Substitutions in a minibinder against an HTH LytTR-type domain-containing protein

The target is an HTH LytTR-type domain-containing protein from Bacillota.

Target sequence: MGEYIPVITKECSRKVRVDDIVYLEQRQRKVGIVTREATYECYEKISNIEKQLDERFYHTLKKLVVNLEQISAMRDQNVVFQNGTVLMLGRESYIRTKQVYTAYLRKLI

Starting binder sequence: ELARYIEALFRVLRSPDNGEEFRVYRQGRPQRVSRRQLERELREYLRDNPSASAVEEFINTHFPIDFRFAEDAEEFLLRQ

The predicted pose of the binder on its target:
């Protein structure tokens, strides 16, 4: 069954399914956890959250971790996620991420 | 600078079906708009305060997508 990670804030404590995570983005002292349903924020380091994740997640940038399983396509420096989210990367990170995503796809076949 | 923002717009909006017209949502209703007209609208939107966040807002308001620049894309676009 899919695992959960805890997301604890002053307003709410909840568990978030790892399978629902689209990407993580560190913005100063907070990590944004983008899921298929909503975006959550917590005071945490992205590296601490990443330790609770698995091989589906790729550390694209120091402050960005993407779920390769949630990617539907990559084109023109854009990562297109299954939920319709589109994230444009810089050229170098795009090239590296595309190589990783292609390798991930080949494991599925 | 403005040319790069326009380039980014069309990299995001690459038409999957015909490539000639884009479906733009205004007041929740789809309209068909040419590439040239959409470029003109973006130029007007950015005229006084061009920024990556303004491009994100323009795209997210007019299209049914949730678009963002990653940190390394935003910095690159702004330096040119």
């Amino acid at each position: 069954m899919g695992e959960y990670i805890p997301v604890i804030t002053k307003e709410c404590s909840r568990k978030v399914r790892v399978d629902d995570i689209v990407y993580l983005e560190q913005r100063q002292r907070k990590v944004g956890i983008v899921t298929r349903e909503a975006t959550y924020e917590c005071y945490e380091k992205i590296s601490n959250i990443e330790k609770q994740l698995d091989e589906r997640f790729y550390h694209t940038l120091k402050k960005l971790v993407v779920n390769l399983e949630q990617i539907s396509a990559m084109r023109d420096q854009n990562v297109v996620f299954q939920n319709g989210t589109v994230l444009m990367l810089g050229r170098e990170s795009y090239i590296r991420t595309k190589q990783v995503y292609t390798a991930y796809l080949r494991k599925l076949i | 600078e403005l040319a790069r923002y326009i380039e980014a717009l069309f990299r995001v909006l690459r038409s999957p079906d015909n490539g000639e017209e884009f479906r733009v949502y205004r007041q929740g209703r789809p309209q068909r708009v040419s590439r040239r007209q959409l470029e003109r609208e973006l130029r007007e939107y950015l005229r006084d305060n061009p920024s990556a966040s303004a491009v994100e807002e323009f795209i997210n308001t007019h299209f049914p997508i949730d678009f963002r620049f990653a940190e390394d894309a935003e910095e690159f676009l702004l330096r040119q």

All structures and binding effects described here are inferred by computation, not observed in experiments.

Trial 1 is E57S+A73Q. Bearing these substitutions, the binder is predicted to bind much less strongly than the starting design. Binder Ala73, in the fourth helix, originally rests against target Met88 and Leu89, while Glu57, in the third helix, has no steady contact. The variant yields no reliable model of the complex. A long polar glutamine may fit poorly where a methyl group meets nonpolar residues, though the two changes cannot be separated.

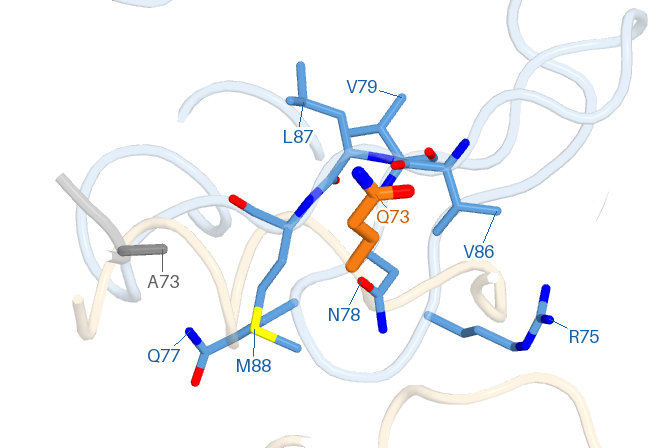
A73Q near target Val86, Leu87 and Met88, with the old side chain gray, the new one orange and target residues blue. Dashes in these pictures mark polar contacts in a single prediction; the text counts only contacts that most of the models share.

Trial 2 gives a binder carrying V12A+A70F, which is predicted to fall far short of the starting design. Binder Val12, in the first helix, only grazes target Arg75, Asn78 and Met88. Binder Ala70, in the loop after the third strand, lies against target Leu87 and Leu89 and forms a backbone hydrogen bond with Met88. The variant has no dependable placement, perhaps because an aromatic ring disturbs that close backbone approach.

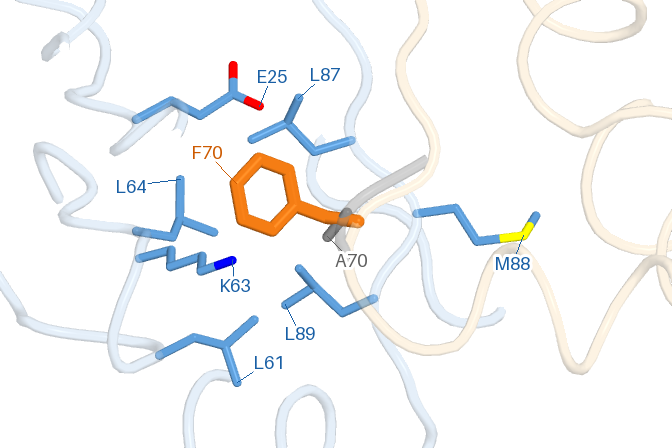
A70F with target Leu61, Leu87, Met88 and Leu89.

Trial 3 tests V12Y+D72E, and the predicted effect is much weaker binding. Binder Asp72, in the fourth helix, contacts target Leu61 and Gly90 and hydrogen-bonds to the Gly90 backbone and to Ser93. Glutamate keeps the charge but carries it farther out, while tyrosine adds bulk at the lightly engaged position 12. Either could explain why no convincing complex emerges.

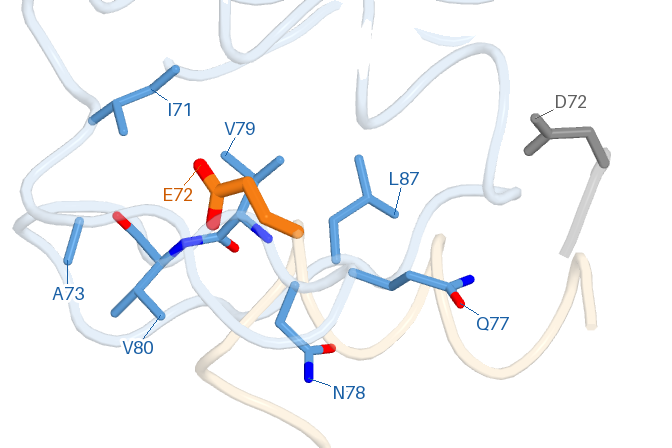
D72E with target Gln77, Asn78, Val79 and Leu87.

Trial 4 introduces R11D+R68Y. Carrying them, the binder is predicted to be greatly impaired, and its position on the target becomes uncertain. Binder Arg11, in the first helix, lies against target Asp76 and hydrogen-bonds to Gln77 and Asn78, so an aspartate here could repel Asp76. Binder Arg68, in the third strand, pairs through its backbone with target Val86 and Met88. Tyrosine would remove its like-charge approach to target Arg27, but any such benefit does not rescue the pair.

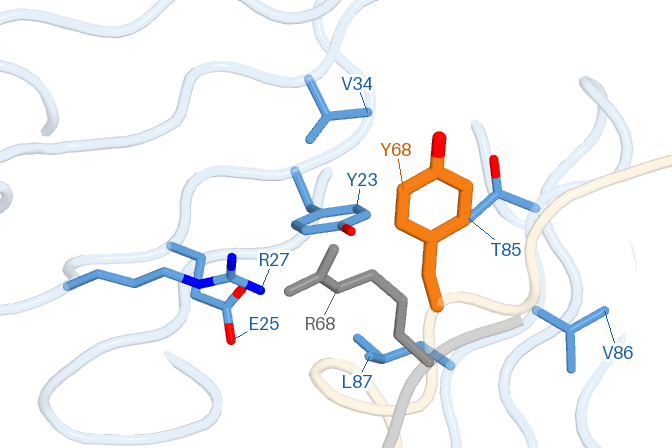
R68Y with target Tyr23, Glu25, Arg27 and Val86.

In trial 5, with A73M+F76R applied, binding is expected to be much reduced. Binder Phe76, in the fourth helix, has no steady target contact, and the variant finds no well-defined binding mode. Methionine is nonpolar like the Ala73 it replaces, so size may be the difficulty beside target Met88 and Leu89. Exchanging an aromatic ring for a charge at position 76 could also unsettle the binder itself.

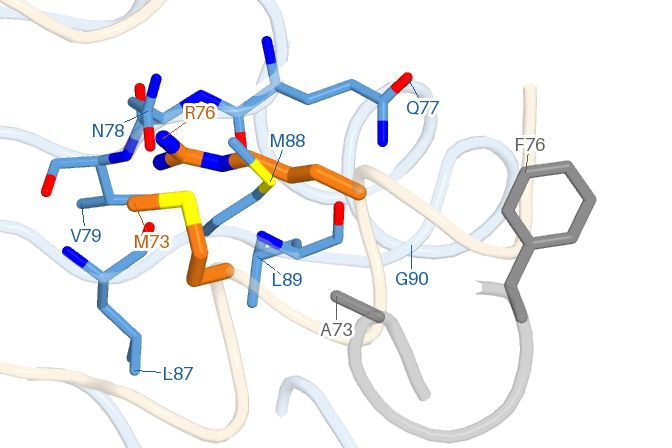
A73M+F76R with target Leu87, Met88, Leu89 and Gly90.

Trial 6 is A8L+S34P. Bearing these substitutions, the binder is predicted to bind more strongly than the starting design. Binder Ala8, in the first helix, touches target Met88; Leu8 instead lies against Asp76 and Gln77 and makes a backbone hydrogen bond to Asn78. Binder Val12 also settles against target Arg75. Position 34, in the second strand, has no steady contact as serine or proline. The longer leucine plausibly seats the helix better, although an indirect contribution from proline remains possible. Both substitutions are carried forward in the best design so far.

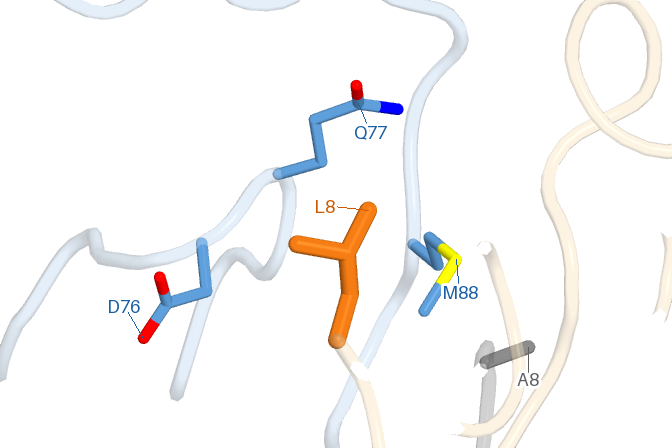
A8L with target Asp76, Gln77 and Met88.

Trial 7 gives a binder carrying R68N+D72M, which is predicted to underperform the best design so far by a wide margin. In that design, binder Arg68 hydrogen-bonds to target Tyr23 and forms a salt bridge with Glu25. Asparagine is shorter and neutral, and methionine cannot reproduce the hydrogen bonds from binder Asp72 to target Gly90 and Ser93. Losing these polar anchors may be why the complex cannot be modelled reliably.

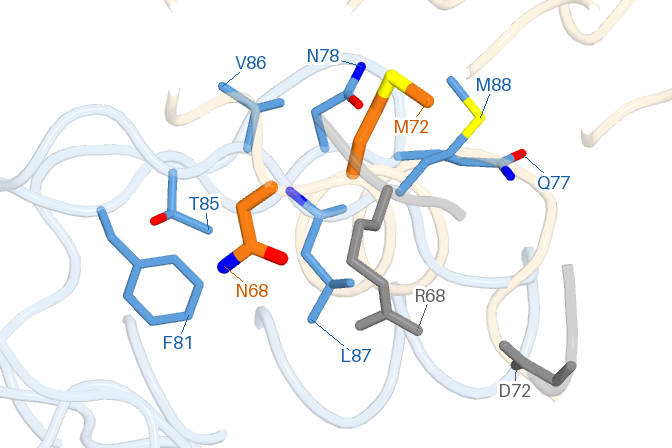
R68N+D72M with target Thr85, Val86, Leu87 and Met88.

Trial 8 tests Y5F+D72T, and the expected effect is that binding gets much weaker. Binder position 5, in the first helix, contacts target Met88 with or without its hydroxyl, but Thr72 keeps none of the aspartate's contacts. Binder Glu71 loses a salt bridge with target Lys63, Ala73 leaves Leu89, and Leu8 loses its bond to Asn78. New packing of binder Glu71 on target Leu61, and of binder Phe76 on target Met88, apparently does not compensate. The contacts point to position 72 as the likelier cause.

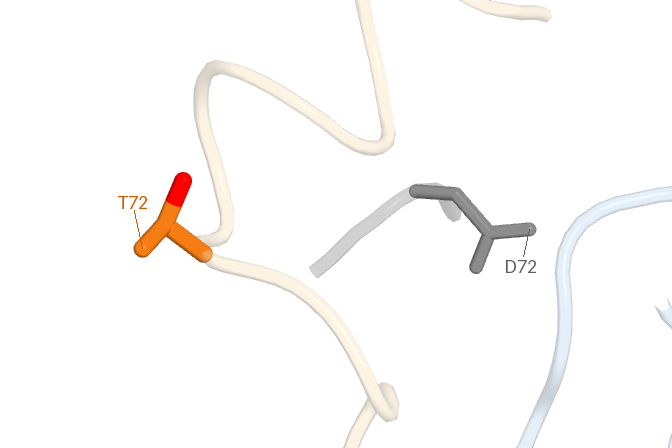
Close-up of D72T in the binder.

Trial 9 introduces R68M+E71D. Carrying them, the binder is predicted to be severely impaired relative to the best design so far, with no trustworthy placement. Methionine offers much of the length of binder Arg68 but no charge for target Glu25. At binder position 71, which starts the fourth helix, aspartate keeps the charge but may not reach target Lys63. Both salt bridges are therefore at risk.

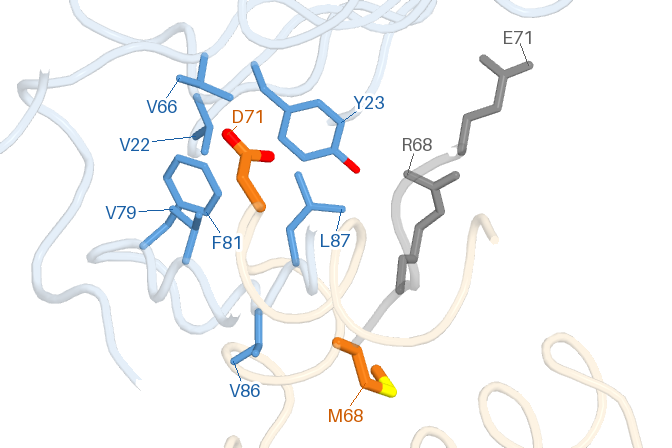
R68M+E71D with target Tyr23, Val86 and Leu87.

In trial 10, with R68G+D72V applied, binding is predicted to be far weaker. Glycine removes the binder side chain that reaches target Tyr23 and Glu25 and may loosen the pairing strand. Valine puts a nonpolar group where binder Asp72 hydrogen-bonds to target Gly90 and Ser93. The variant cannot be placed with confidence, consistent with a need for polar groups at one or both sites.

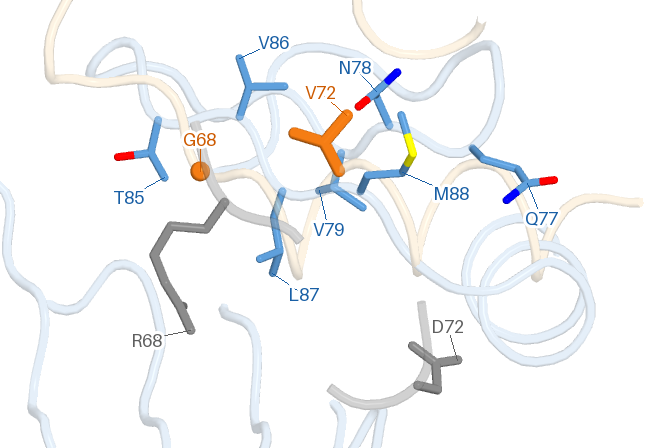
R68G+D72V with target Thr85, Val86, Leu87 and Met88.

Trial 11 is V12A+F76Y. Bearing these substitutions, the binder is predicted to bind more strongly than the best design so far. Binder Val12 lies against target Arg75 and Asn78; Ala12 keeps the Asn78 contact and makes a backbone hydrogen bond to Arg75. Binder Arg14 no longer sits near the like charge of Arg75, though Leu8 gives up its bond to target Asn78. Position 76 has no steady contact before or after. A smaller residue may let the first helix settle more comfortably, which would make A70F the likelier problem in trial 2, but the tyrosine could also contribute. Both substitutions are carried forward.

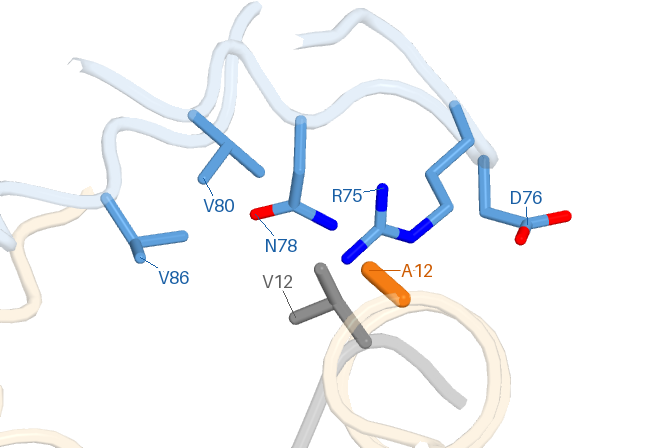
V12A with target Arg75, Asp76 and Asn78.

Trial 12 gives a binder carrying Q37E+S53D, which is predicted to trail far behind the best design so far. Binder Gln37 and Ser53, in the second and third helices, have no steady target contacts, yet the variant gives no credible complex. Both changes add negative charge, but the contacts do not explain the result.

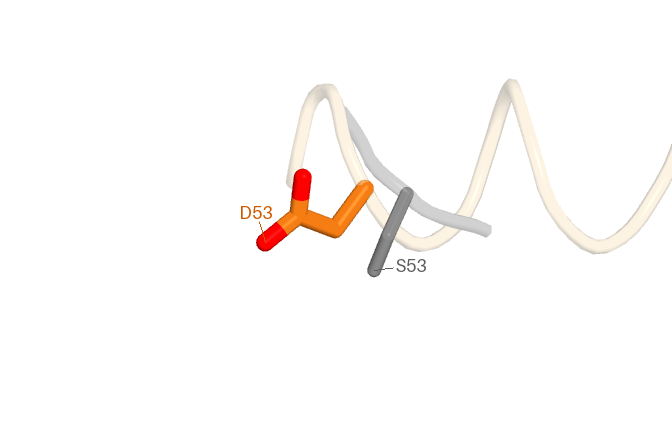
Close-up of S53D in the binder.

Trial 13 tests N18P+A70F, and the computed effect is a large loss of binding. Binder Asn18 sits in a loop without steady target contact, whereas Ala70 holds the backbone bond to target Met88 and touches Leu89. The binding mode again becomes uncertain. The recurrence casts suspicion on the bulky phenylalanine, although proline could also alter its own loop.

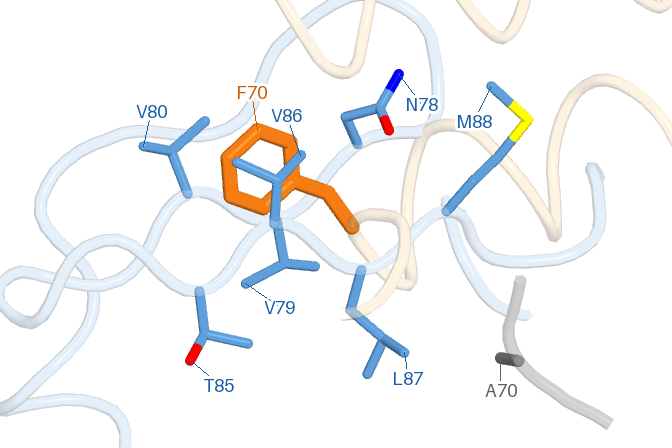
A70F with target Val86, Leu87 and Met88.

Trial 14 introduces E20P+A73Q. Carrying them, the binder is predicted to be greatly impaired relative to the best design so far. Binder loop position 20 makes no steady contact in either form. Gln73 loses the contact of alanine with target Leu89 and gains nothing, and binder Ile65 comes away from target Val86. This suggests that the longer polar side chain cannot use the spot that alanine occupies.

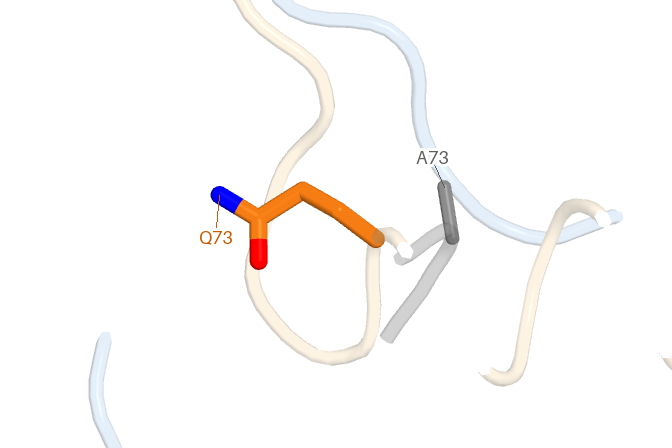
Close-up of A73Q in the binder.

In trial 15, with A70F+A73Q applied, binding is expected to be much reduced. Binder Phe70 keeps the backbone bond to target Met88 and reaches Glu25, Leu61, Leu64 and Leu87, but neither it nor Gln73 touches Leu89. The binder shifts, bringing its Arg4 into a hydrogen bond with target Gln77 and its Arg68 against Leu87. Meanwhile binder Arg68, Glu71 and Asp72 lose their links to target Tyr23, Lys63 and Leu61, respectively. The ring can evidently find packing partners, but here the gain seems to cost the surrounding fit.

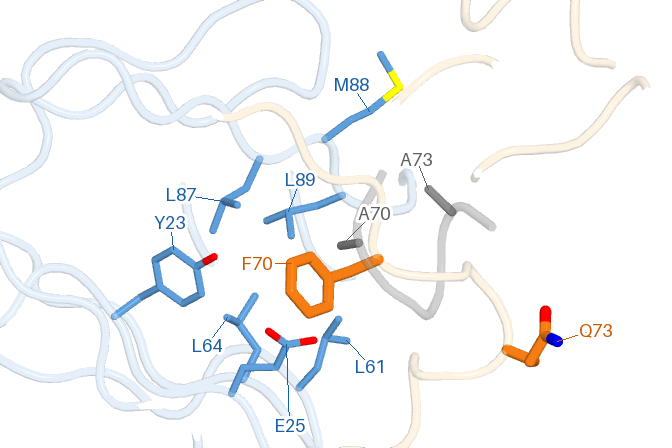
A70F+A73Q with target Glu25, Leu61, Leu64, Leu87 and Leu89.

Trial 16 is R68K+A73G. Bearing these substitutions, the binder is predicted to bind much less strongly than the best design so far, and no reliable complex results. Lysine keeps the charge of binder Arg68 but lacks the broad guanidinium group suited to engaging target Tyr23 and Glu25 together. Glycine removes the methyl group facing target Leu89 and may destabilize the binder's fourth helix. Either change could be responsible.

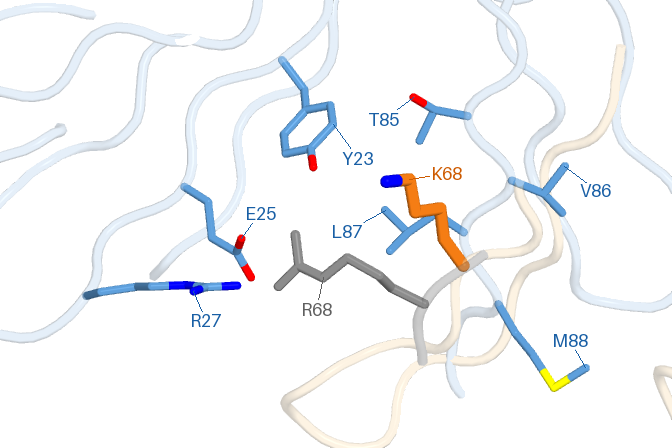
R68K with target Tyr23, Glu25 and Arg27.

Trial 17 gives a binder carrying A54G+A70F, which is predicted to perform far below the best design so far. Binder Ala54 has no steady target contact, though glycine could weaken the third helix, and the variant has no clear binding position. Phe70 has now accompanied a large predicted loss with each different partner, which strengthens the inference that a small residue belongs beside target Met88 and Leu89.

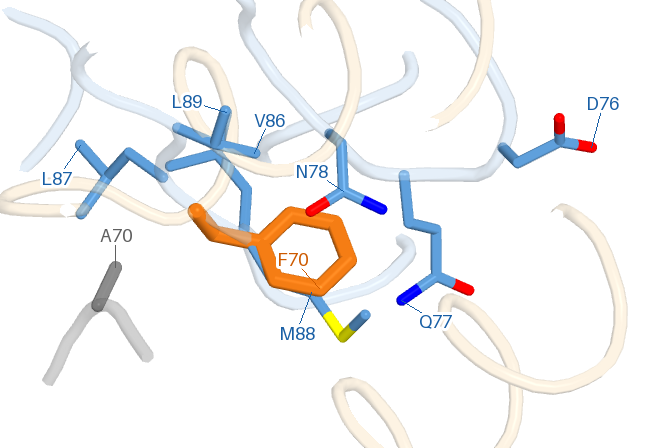
A70F with target Leu87, Met88 and Leu89.

Trial 18 tests D66P+F69V, both in the binder's third strand, and the predicted effect is much weaker binding. Binder Asp66 forms backbone hydrogen bonds with target Gly84 and Val86. Proline, which has no amide hydrogen, touches Thr85 and keeps the Val86 bond but loses the one to Gly84. Binder Val69 only brushes target Met88, against which phenylalanine packs. Binder Arg68, Asp72 and Ala73 gain packing on target Leu87, Gly90 and Met88, respectively, but the polar links to target Tyr23 and Lys63 disappear. Poorer strand pairing and less cover for Met88 may both contribute.

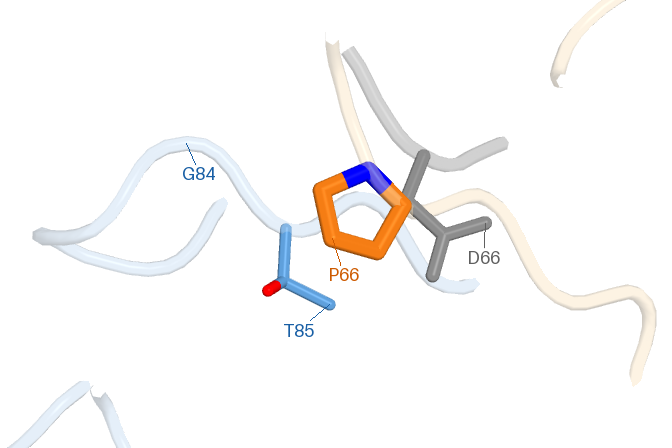
D66P with target Gly84 and Thr85.

The best design overall comes from trial 11 and carries A8L+V12A+S34P+F76Y. It is predicted to bind far better than the starting design, with a confidently modelled interface.

Final binder sequence: ELARYIELLFRALRSPDNGEEFRVYRQGRPQRVPRRQLERELREYLRDNPSASAVEEFINTHFPIDFRFAEDAEEYLLRQ

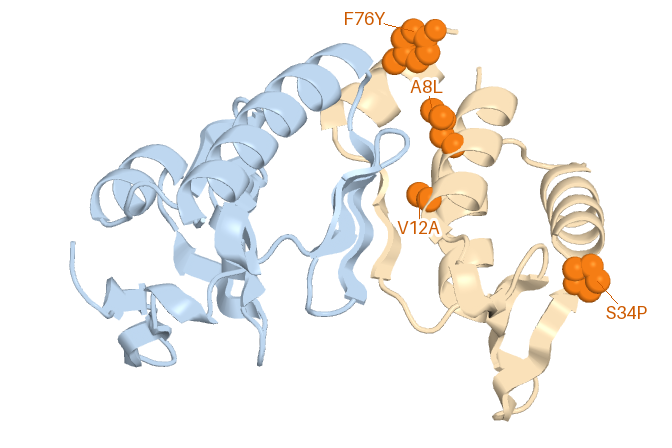
The whole final complex, with the target pale blue, the binder pale orange and the side chains that differ from the start as orange spheres.

The predictions favor a binder whose residues 66 to 70 pair backbone to backbone with target Gly84, Val86 and Met88. Nonpolar side chains cover this strand, with binder Ile65 and Phe67 on target Val86, and binder Tyr5, Phe67 and Phe69 on target Met88. Alanine is favored at binder positions 70 and 73, beside target Leu89. Polar anchors flank the strand: binder Arg68 for target Tyr23 and Glu25, binder Glu71 for target Lys63, and binder Asp72 for target Gly90 and Ser93. In the binder's first helix, Leu8, Arg11 and Ala12 suit the target stretch from Arg75 to Asn78.

Because every substitution was tested with a partner, the preferences at single positions remain inferences. With that caution, the predictions favor avoiding bulk at binder position 70, larger residues or glycine at 73, proline at 66, a smaller side chain at 69, negative charge at 11, and replacements of Arg68, Glu71 or Asp72, even those that keep the charge.